Substitutions in a nanobody against a bacterial HPt domain protein

A phenylalanine on a loop near the N terminus marked this site on the target, a bacterial HPt domain-containing protein. Beside it, helices presented a mixture of hydrophobic and charged side chains. All structures and binding changes described here were computed, not measured.

Target sequence: MNLPDPNAFSLDINDPADAELIEYFLAELPDRIDSIEAAFSNDDYDALSRVAHQLKGAAPGFGFPTIGTEAGKLEQHIRSISDPAEGIDGLRSQVESLISLCSSYIKPV

Starting nanobody (VHH) sequence: QLQLVESGGGLVQAGGSMRLSCAASRNIVNDLSGWHRQAPGKQRELVAKIYKDSPSYADSVKGRFTISRDNTKNTVYLQMNSLKVEDTAVYYCAAFDLKDLEHYWGQGTQVTVSS

Computed backbone of the complex, before any changes:
């Protein structure tokens, strides 16, 4: 069974019952940022691609389509890494952009 | 990985009741769980979802269907009352793992409501 519905559970950011789920997604972002940083620092492009893929698929349904778009760009870039001259420089910039975007949703105490 | 196995479907008369069960291969207490259905020739639609103790329902089933779960048995239930012919569909158990951000689906169970 292939079910490519990116919002299978129809989350509504304005529904208080779904707000708890959205808060959980936001609360997990720091750990995902850490995973992205670690994967990039270790040249672990399989791990980096997996996190990017997860965010691309899930973030729009939680109300964060821009995170989904940036993660999708990163995933696509990693898949094209066989172009060595431009790939490496652009990859760092995309990783930093995704981290900055995710960080912008993490509220200071 | 998460495996989901539905049971409880079958044939039932209109106005009748039926309870579907979905057994999970691991603890699902922190997952978003739900039931979807797909009638012949129609798109799959969300019927009910539950996160912790907060259920939510499609308008077409409100007041007739109840989603619940038993965390000690890793099982999600759908109690369907006052069944109508238009409730005829294949019902799928679904879960969304909030840590790996992946959807998991059961194989589906047929529910047929006869007039």
């Amino acid at each position: 069974m292939n079910l490519p519905d990116p919002n299978a559970f129809s989350l509504d950011i304005n529904d208080p019952a779904d707000a708890e789920l959205i808060e959980y997604f936001l609360a997990e972002l720091p750990d995902r940022i850490d995973s992205i940083e670690a994967a990039f620092s270790n040249d672990d492009y399989d791990a980096l691609s997996r996190v990017a893929h997860q965010l691309k698929g899930a973030a729009p349904g939680f109300g964060f389509p821009t995170i989904g778009t940036e993660a999708g760009k990163l995933e696509q870039h990693i898949r094209s890494i066989s172009d060595p001259a431009e790939g490496i420089d652009g990859l760092r910039s995309q990783v930093e952009s995704l981290i900055s975007l995710c960080s912008s949703y993490i509220k200071p105490v | 990985q998460l495996q989901l196995v539905e049971s409880g479907g079958g044939l039932v008369q209109a106005g009748g009741s039926m309870r579907l069960s979905c057994a999970a291969s691991r603890n699902i207490v922190n997952d978003l769980s739900g039931w979807h259905r797909q009638a012949p020739g129609k798109q799959r639609e969300l019927v009910a979802k539950i996160y912790k103790d907060s259920p939510s329902y499609a308008d077409s089933v409100k007041g007739r269907f109840t989603i619940s779960r038993d965390n000690t048995k890793n099982t999600v239930y759908l109690q369907m009352n006052s069944l109508k012919v238009e409730d005829t569909a294949v019902y799928y158990c679904a879960a969304f793992d909030l840590k790996d951000l992946e959807h998991y689906w059961g194989q589906g169970t047929q529910v047929t409501v006869s007039s």

Numbering is sequential along each chain and follows no antibody scheme. In the starting model, that phenylalanine, target F9, lay among framework and CDR residues of the binder, while CDR3 also reached the helices. Each variant was built on and compared with the best design so far, called the reference.

The first variant carried A94W at the base of CDR3, where alanine touched target F9. Predicted affinity increased, and this became the reference. The tryptophan lay against both A8 and F9 of the target, although binder K49 lost its packing and hydrogen bond with F9. The large ring probably covered loop surface that a methyl group could not reach.

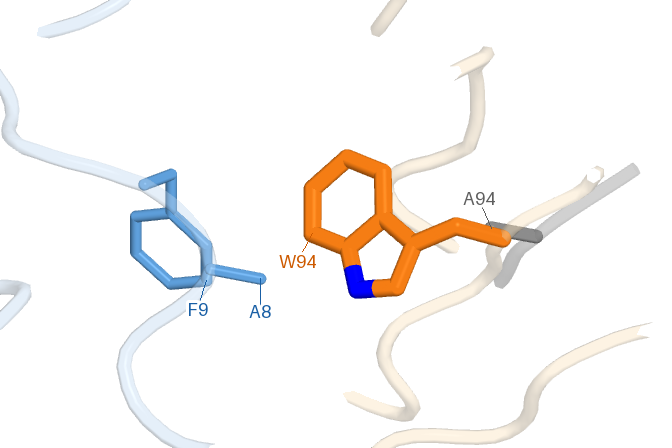
A94W beside target A8 and F9, with the old side chain gray, the new one orange and target residues blue. Dashes in these pictures mark polar contacts in a single prediction; a bond that most other predictions lack is treated as absent in the text.

Next came K99E+L101Y in CDR3. The lysine formed a salt bridge with target E28 and a backbone hydrogen bond to R32, while the leucine nestled among target F25, R32, Q54 and A58. The modelled interaction got weaker, and the pair was dropped. Tyrosine kept the leucine's neighbors, but the salt bridge disappeared, as did binder Y51's contact with target E20 and binder L98's bond to R32. Charge repulsion, added bulk or both could have been responsible.

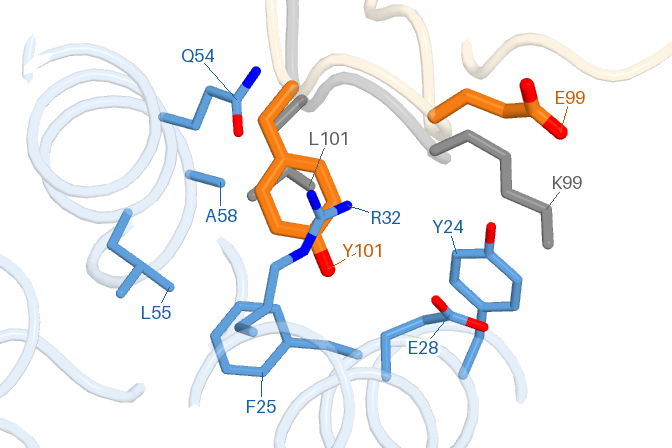
K99E+L101Y with target F25, E28, R32, Q54 and A58.

F96H changed a CDR3 phenylalanine that rested against target F9 and F62. Predicted affinity was lower, so the reference stood. Histidine touched the same rings, but binder L98 lost contact with target L21, suggesting that in this background the substitution disturbed nearby packing.

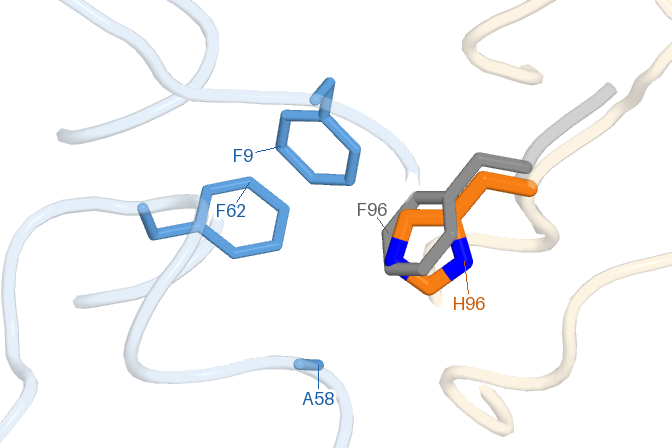
F96H with target F9, A58 and F62.

In CDR2, Y51S replaced a tyrosine lying along target E20 and L21. Predicted affinity hardly changed, and the tyrosine stayed. Serine touched target A17 and hydrogen-bonded to D18, and binder S54 gained a bond to target D15, while binder K99 lost its salt bridge. The new polar contacts may have roughly repaid what was given up.

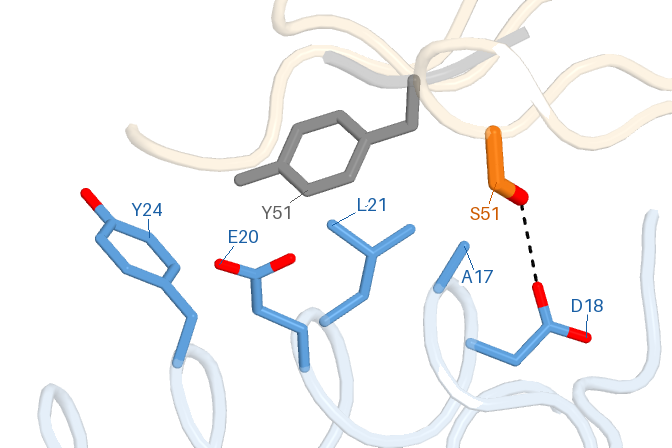
Y51S near target A17, D18, E20 and L21.

E102T+H103D altered the far end of CDR3. The glutamate only grazed target Q54, whereas the histidine touched target P6 and F9 and hydrogen-bonded to the P6 backbone. The modelled interaction got stronger, and both substitutions joined A94W in the reference. Threonine found no lasting partner, but aspartate lay against target P4 and bonded to the backbone of D5. A short hydrogen-bond acceptor may have suited this stretch of target backbone.

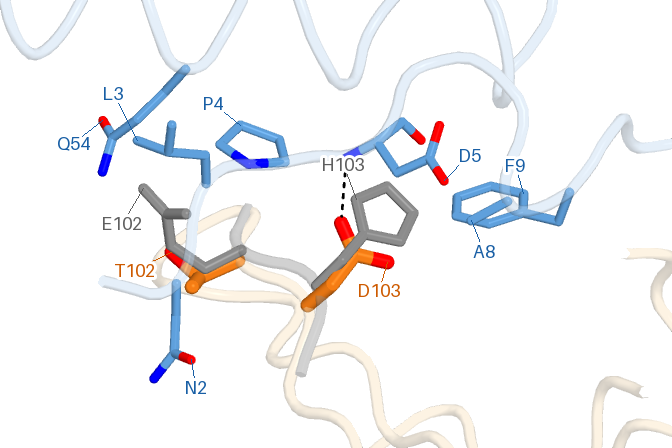
E102T+H103D with target P4, D5, F9 and Q54.

T102E then restored glutamate in place of the threonine, which had no regular contact with the target. The reversal was predicted to be harmless but offered no gain, so T102 remained. Glutamate made a hydrogen bond to target Q54. Since either residue served here, H103D was the likely source of the preceding improvement.

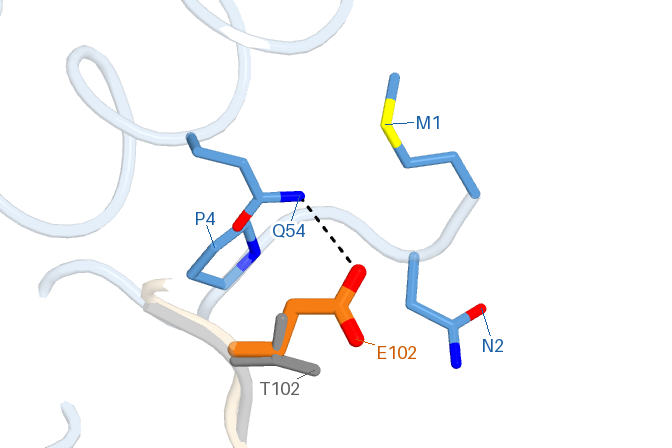
T102E with target M1, N2, P4 and Q54.

Y104H exchanged another CDR3 residue without a stable target partner. Predicted affinity stayed about level, and the substitution was not kept. Histidine also stayed clear of the target, although binder D103 gained a backbone hydrogen bond to target N2. This side chain apparently contributed little to the interface.

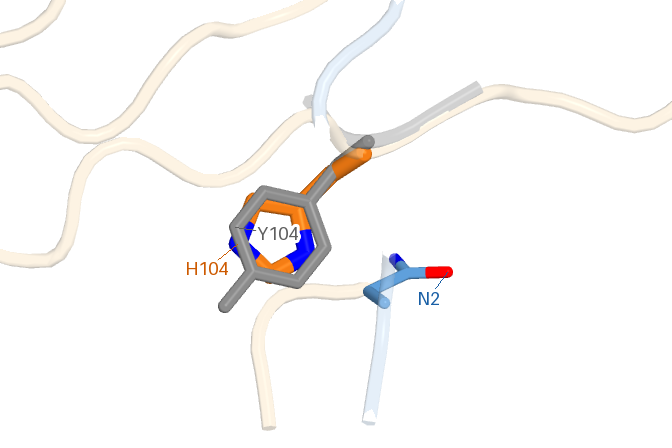
Y104H near target N2.

Y51F removed the hydroxyl from the CDR2 ring that leaned on target E20 and L21. The modelled interaction was about as strong as before, leaving the reference unchanged. Phenylalanine kept those contacts and added target Y24, while binder K52 reached target E20 and binder L101 reached L55. Together with the serine result, this suggested a tolerant position, and it showed that added contacts need not raise predicted affinity.

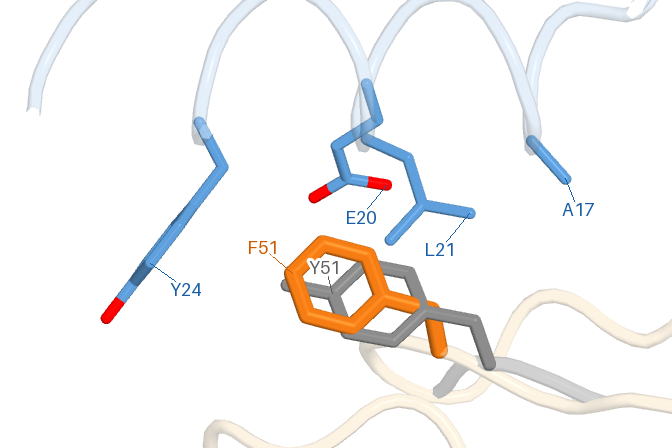
Y51F with target A17, E20, L21 and Y24.

L101Y was now tried alone, replacing the leucine set among target F25, R32, Q54 and A58. Predicted affinity decreased, and leucine was retained. Tyrosine held the same neighbors and even added a hydrogen bond to R32, so the contacts did not explain the loss. Both variants containing it were consistent with a recess better shaped for a compact aliphatic group than for a long, polar-tipped ring.

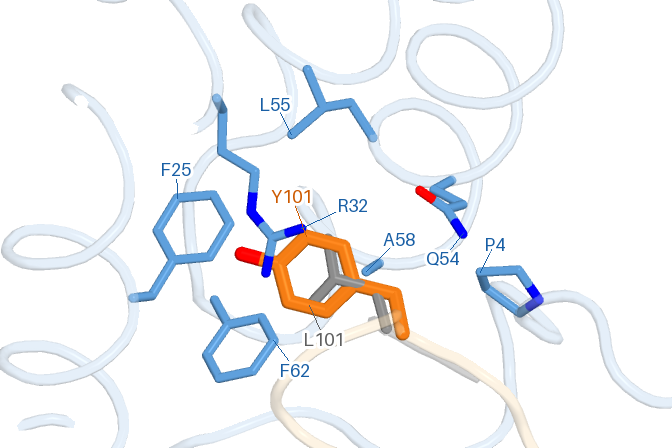
L101Y among target F25, R32, Q54, L55 and A58.

L32V+K49I combined changes in CDR1 and CDR2. The leucine touched target F9 and L21, and the lysine paired with target D18. Predicted affinity was far lower, and the variant was discarded. The binder could no longer be placed reliably, so its new contacts were unknown. Shortening the leucine and removing the salt bridge were both plausible causes, but their effects could not be separated.

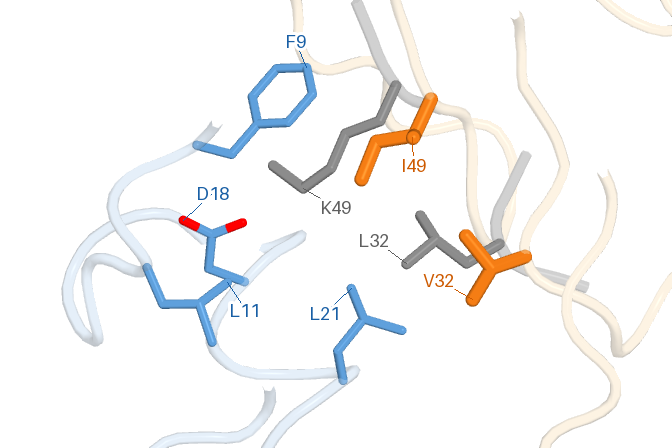
L32V+K49I with target F9, L11, D18 and L21.

F96W+L98K changed the middle of CDR3. In this reference the phenylalanine touched target F9, A58 and F62, while the leucine met target L21, Y24 and F62 and bonded through its backbone to R32. The modelled interaction got much weaker, and neither substitution was kept. The binder shifted, with tryptophan losing F9 and lysine retaining only Y24. Binder W94 also left target A8, though binder S54 gained a bond to D15. A charge on a hydrophobic patch, an oversized ring or both probably spoiled the fit.

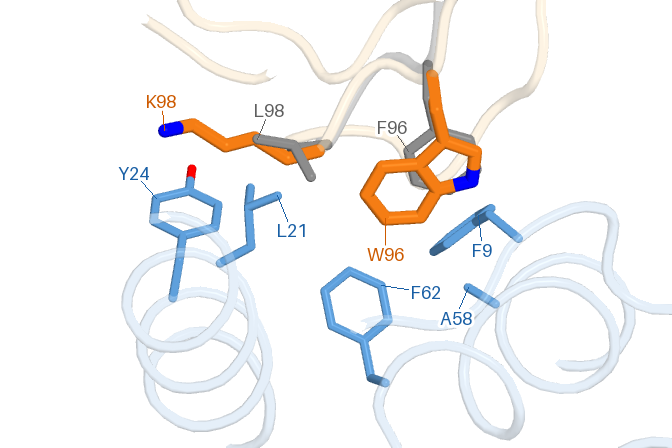
F96W+L98K with target F9, L21, Y24, A58 and F62.

T102Q+D103L replaced the unengaged threonine and the aspartate that met target P4 and the D5 backbone. The pair was predicted to be harmful and was set aside. Glutamine found no steady partner, leucine merely brushed D5, and binder W94 lost target A8. The leucine side chain's inability to hydrogen-bond offered a likely explanation, though that substitution was not tested alone.

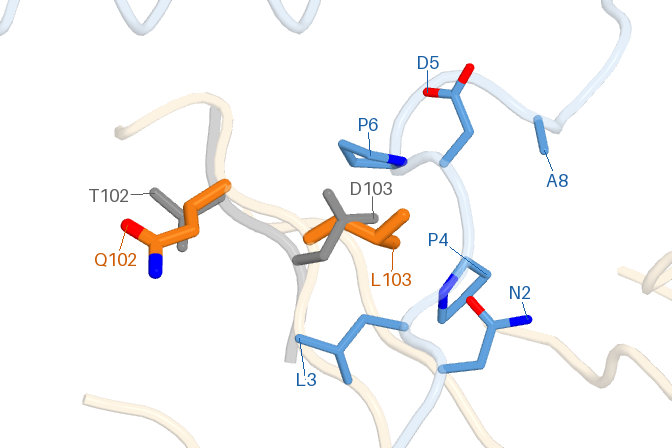
T102Q+D103L near target P4, D5, P6 and A8.

W94M put a flexible chain in place of the ring covering target A8 and F9. Predicted affinity decreased, so tryptophan stayed. Methionine made no persistent contact, and binder H36 in the framework lost its hydrogen bond to the A8 backbone. With both alanine and methionine faring worse, a broad, rigid side chain seemed best suited to this spot.

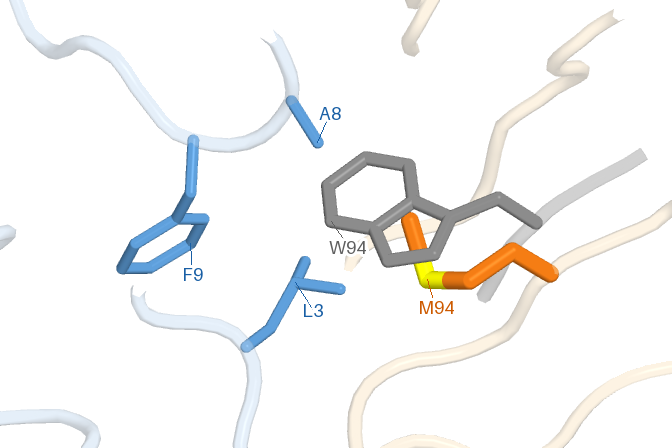
W94M with target L3, A8 and F9.

F96H returned, this time on the reference containing T102 and D103, where the phenylalanine touched target F9, A58 and F62. Predicted affinity was higher, and the variant became the new reference. Histidine kept F9 and F62 but not A58, and binder L101 gained contact with target L55. The same substitution had earlier been predicted to be harmful. The intervening changes may have let CDR3 settle differently around the smaller ring, a reminder that a substitution's effect depends on its background.

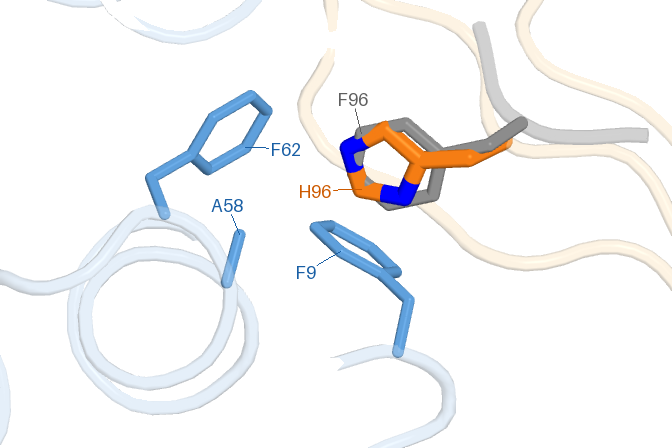
F96H beside target F9, A58 and F62.

D100G+D103R removed two CDR3 aspartates. The first bonded through its backbone to target Q54, and the second by now only skimmed target A8 and F9. Predicted affinity decreased sharply, and the reference held. Glycine preserved the backbone bond, while arginine touched F9 and bonded to the backbone of target N7. However, binder H36 and W94 lost their packing against A8, and binder H96 lost target F62. A more flexible loop or an intruding arginine might have displaced them.

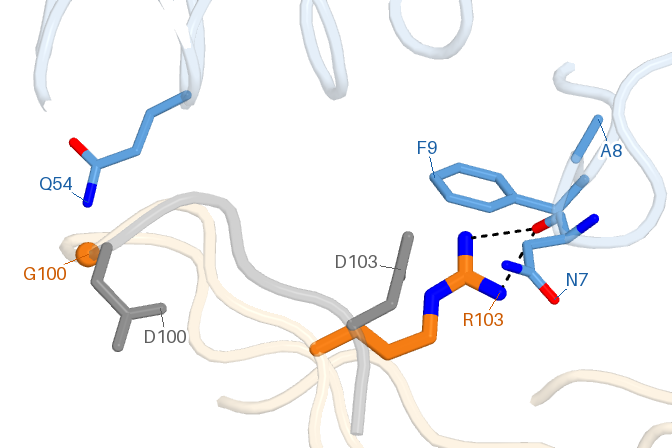
D100G+D103R with target N7, A8, F9 and Q54.

H96Y enlarged the CDR3 ring that met target F9 and F62. It was predicted to be very harmful, and histidine remained. Tyrosine touched both partners, and the only loss was binder L101's contact with target L55, which seemed too little to explain so large an effect. Limited room was a possible reason, consistent with the result for the variant carrying tryptophan here.

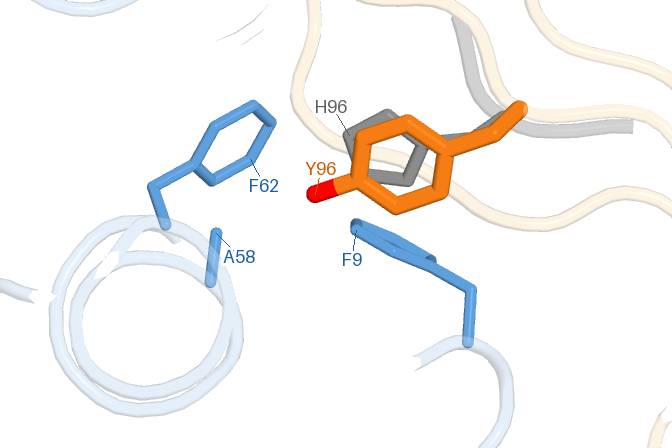
H96Y with target F9, A58 and F62.

D100N neutralized the aspartate whose backbone bonded to target Q54. Predicted affinity was essentially unchanged, and the aspartate was kept. Asparagine made the same bond, as glycine had, suggesting that this contact did not depend on the side chain's charge.

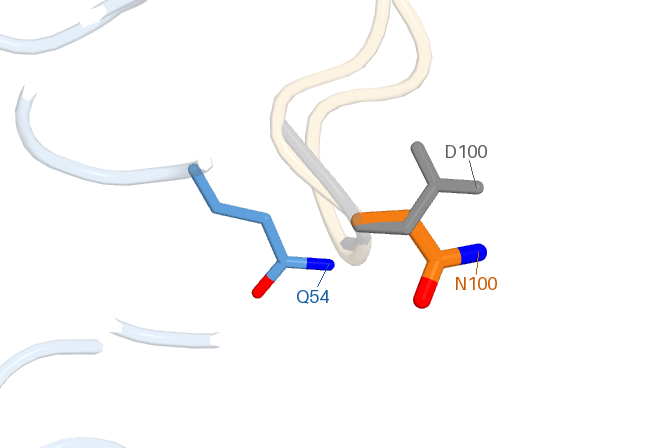
D100N beside target Q54.

L32D+D100L swapped the chemistry of the CDR1 leucine on target F9 and L21 and the CDR3 aspartate bonded to target Q54. The modelled interaction got far weaker, and the variant was rejected. No dependable binding arrangement emerged from which to read contacts. A carboxylate against hydrophobic side chains would be costly, and the other variant altering L32 had fared similarly, but neither isolated that position.

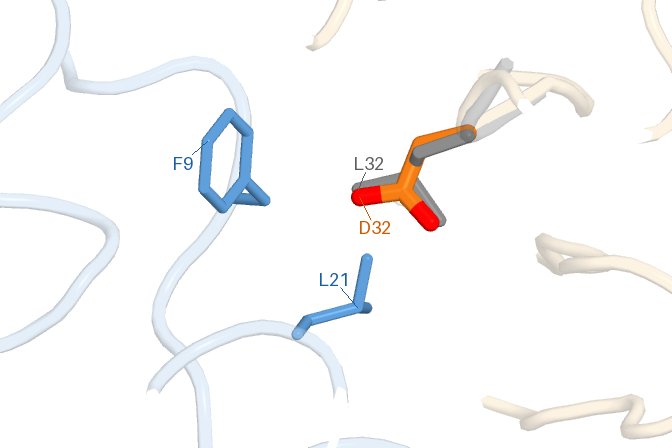
L32D with target F9 and L21, the variant laid onto the reference's pose.

The best design overall carried A94W+F96H+E102T+H103D. Its predicted affinity was far higher than that of the starting nanobody, and its interface was modelled with confidence.

Final sequence: QLQLVESGGGLVQAGGSMRLSCAASRNIVNDLSGWHRQAPGKQRELVAKIYKDSPSYADSVKGRFTISRDNTKNTVYLQMNSLKVEDTAVYYCWAHDLKDLTDYWGQGTQVTVSS

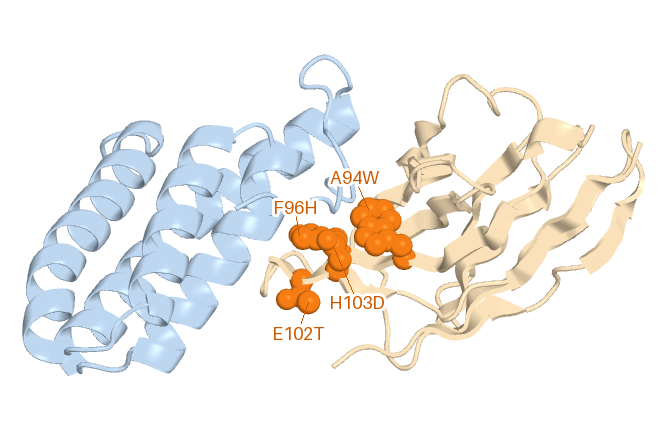
The final complex, with the target pale blue, the binder pale orange and side chains that differ from the start as orange spheres.

Overall, the predictions favored a binder that held the target's loop and helices together. On the loop side, they favored tryptophan at binder position 94 over target A8 and F9, with binder H36 bonding to the A8 backbone and hydrophobic L32 spanning target F9 and L21. Binder position 96 suited a modest ring against target F9 and F62, with histidine preferred once T102 and D103 were present. On the helices, the favored design kept leucine at 98 against target L21, Y24 and F62, and leucine at 101 among target F25, L55 and A58. Binder K49 and K52 paired with target D18 and E20, while the CDR3 backbone bonded to target R32 and Q54. Aspartate was favored at binder position 103, although its direct contacts had faded in the final model.

Binder positions 51, 102 and 104 tolerated the single substitutions tried, and position 100 accepted asparagine. The predictions argued against alanine or methionine at 94 and tyrosine at 96 or 101. Less certainly, because the evidence came from paired substitutions, they also disfavored shortening or charging L32, removing K49, placing a charge at 98, and putting leucine or arginine at 103.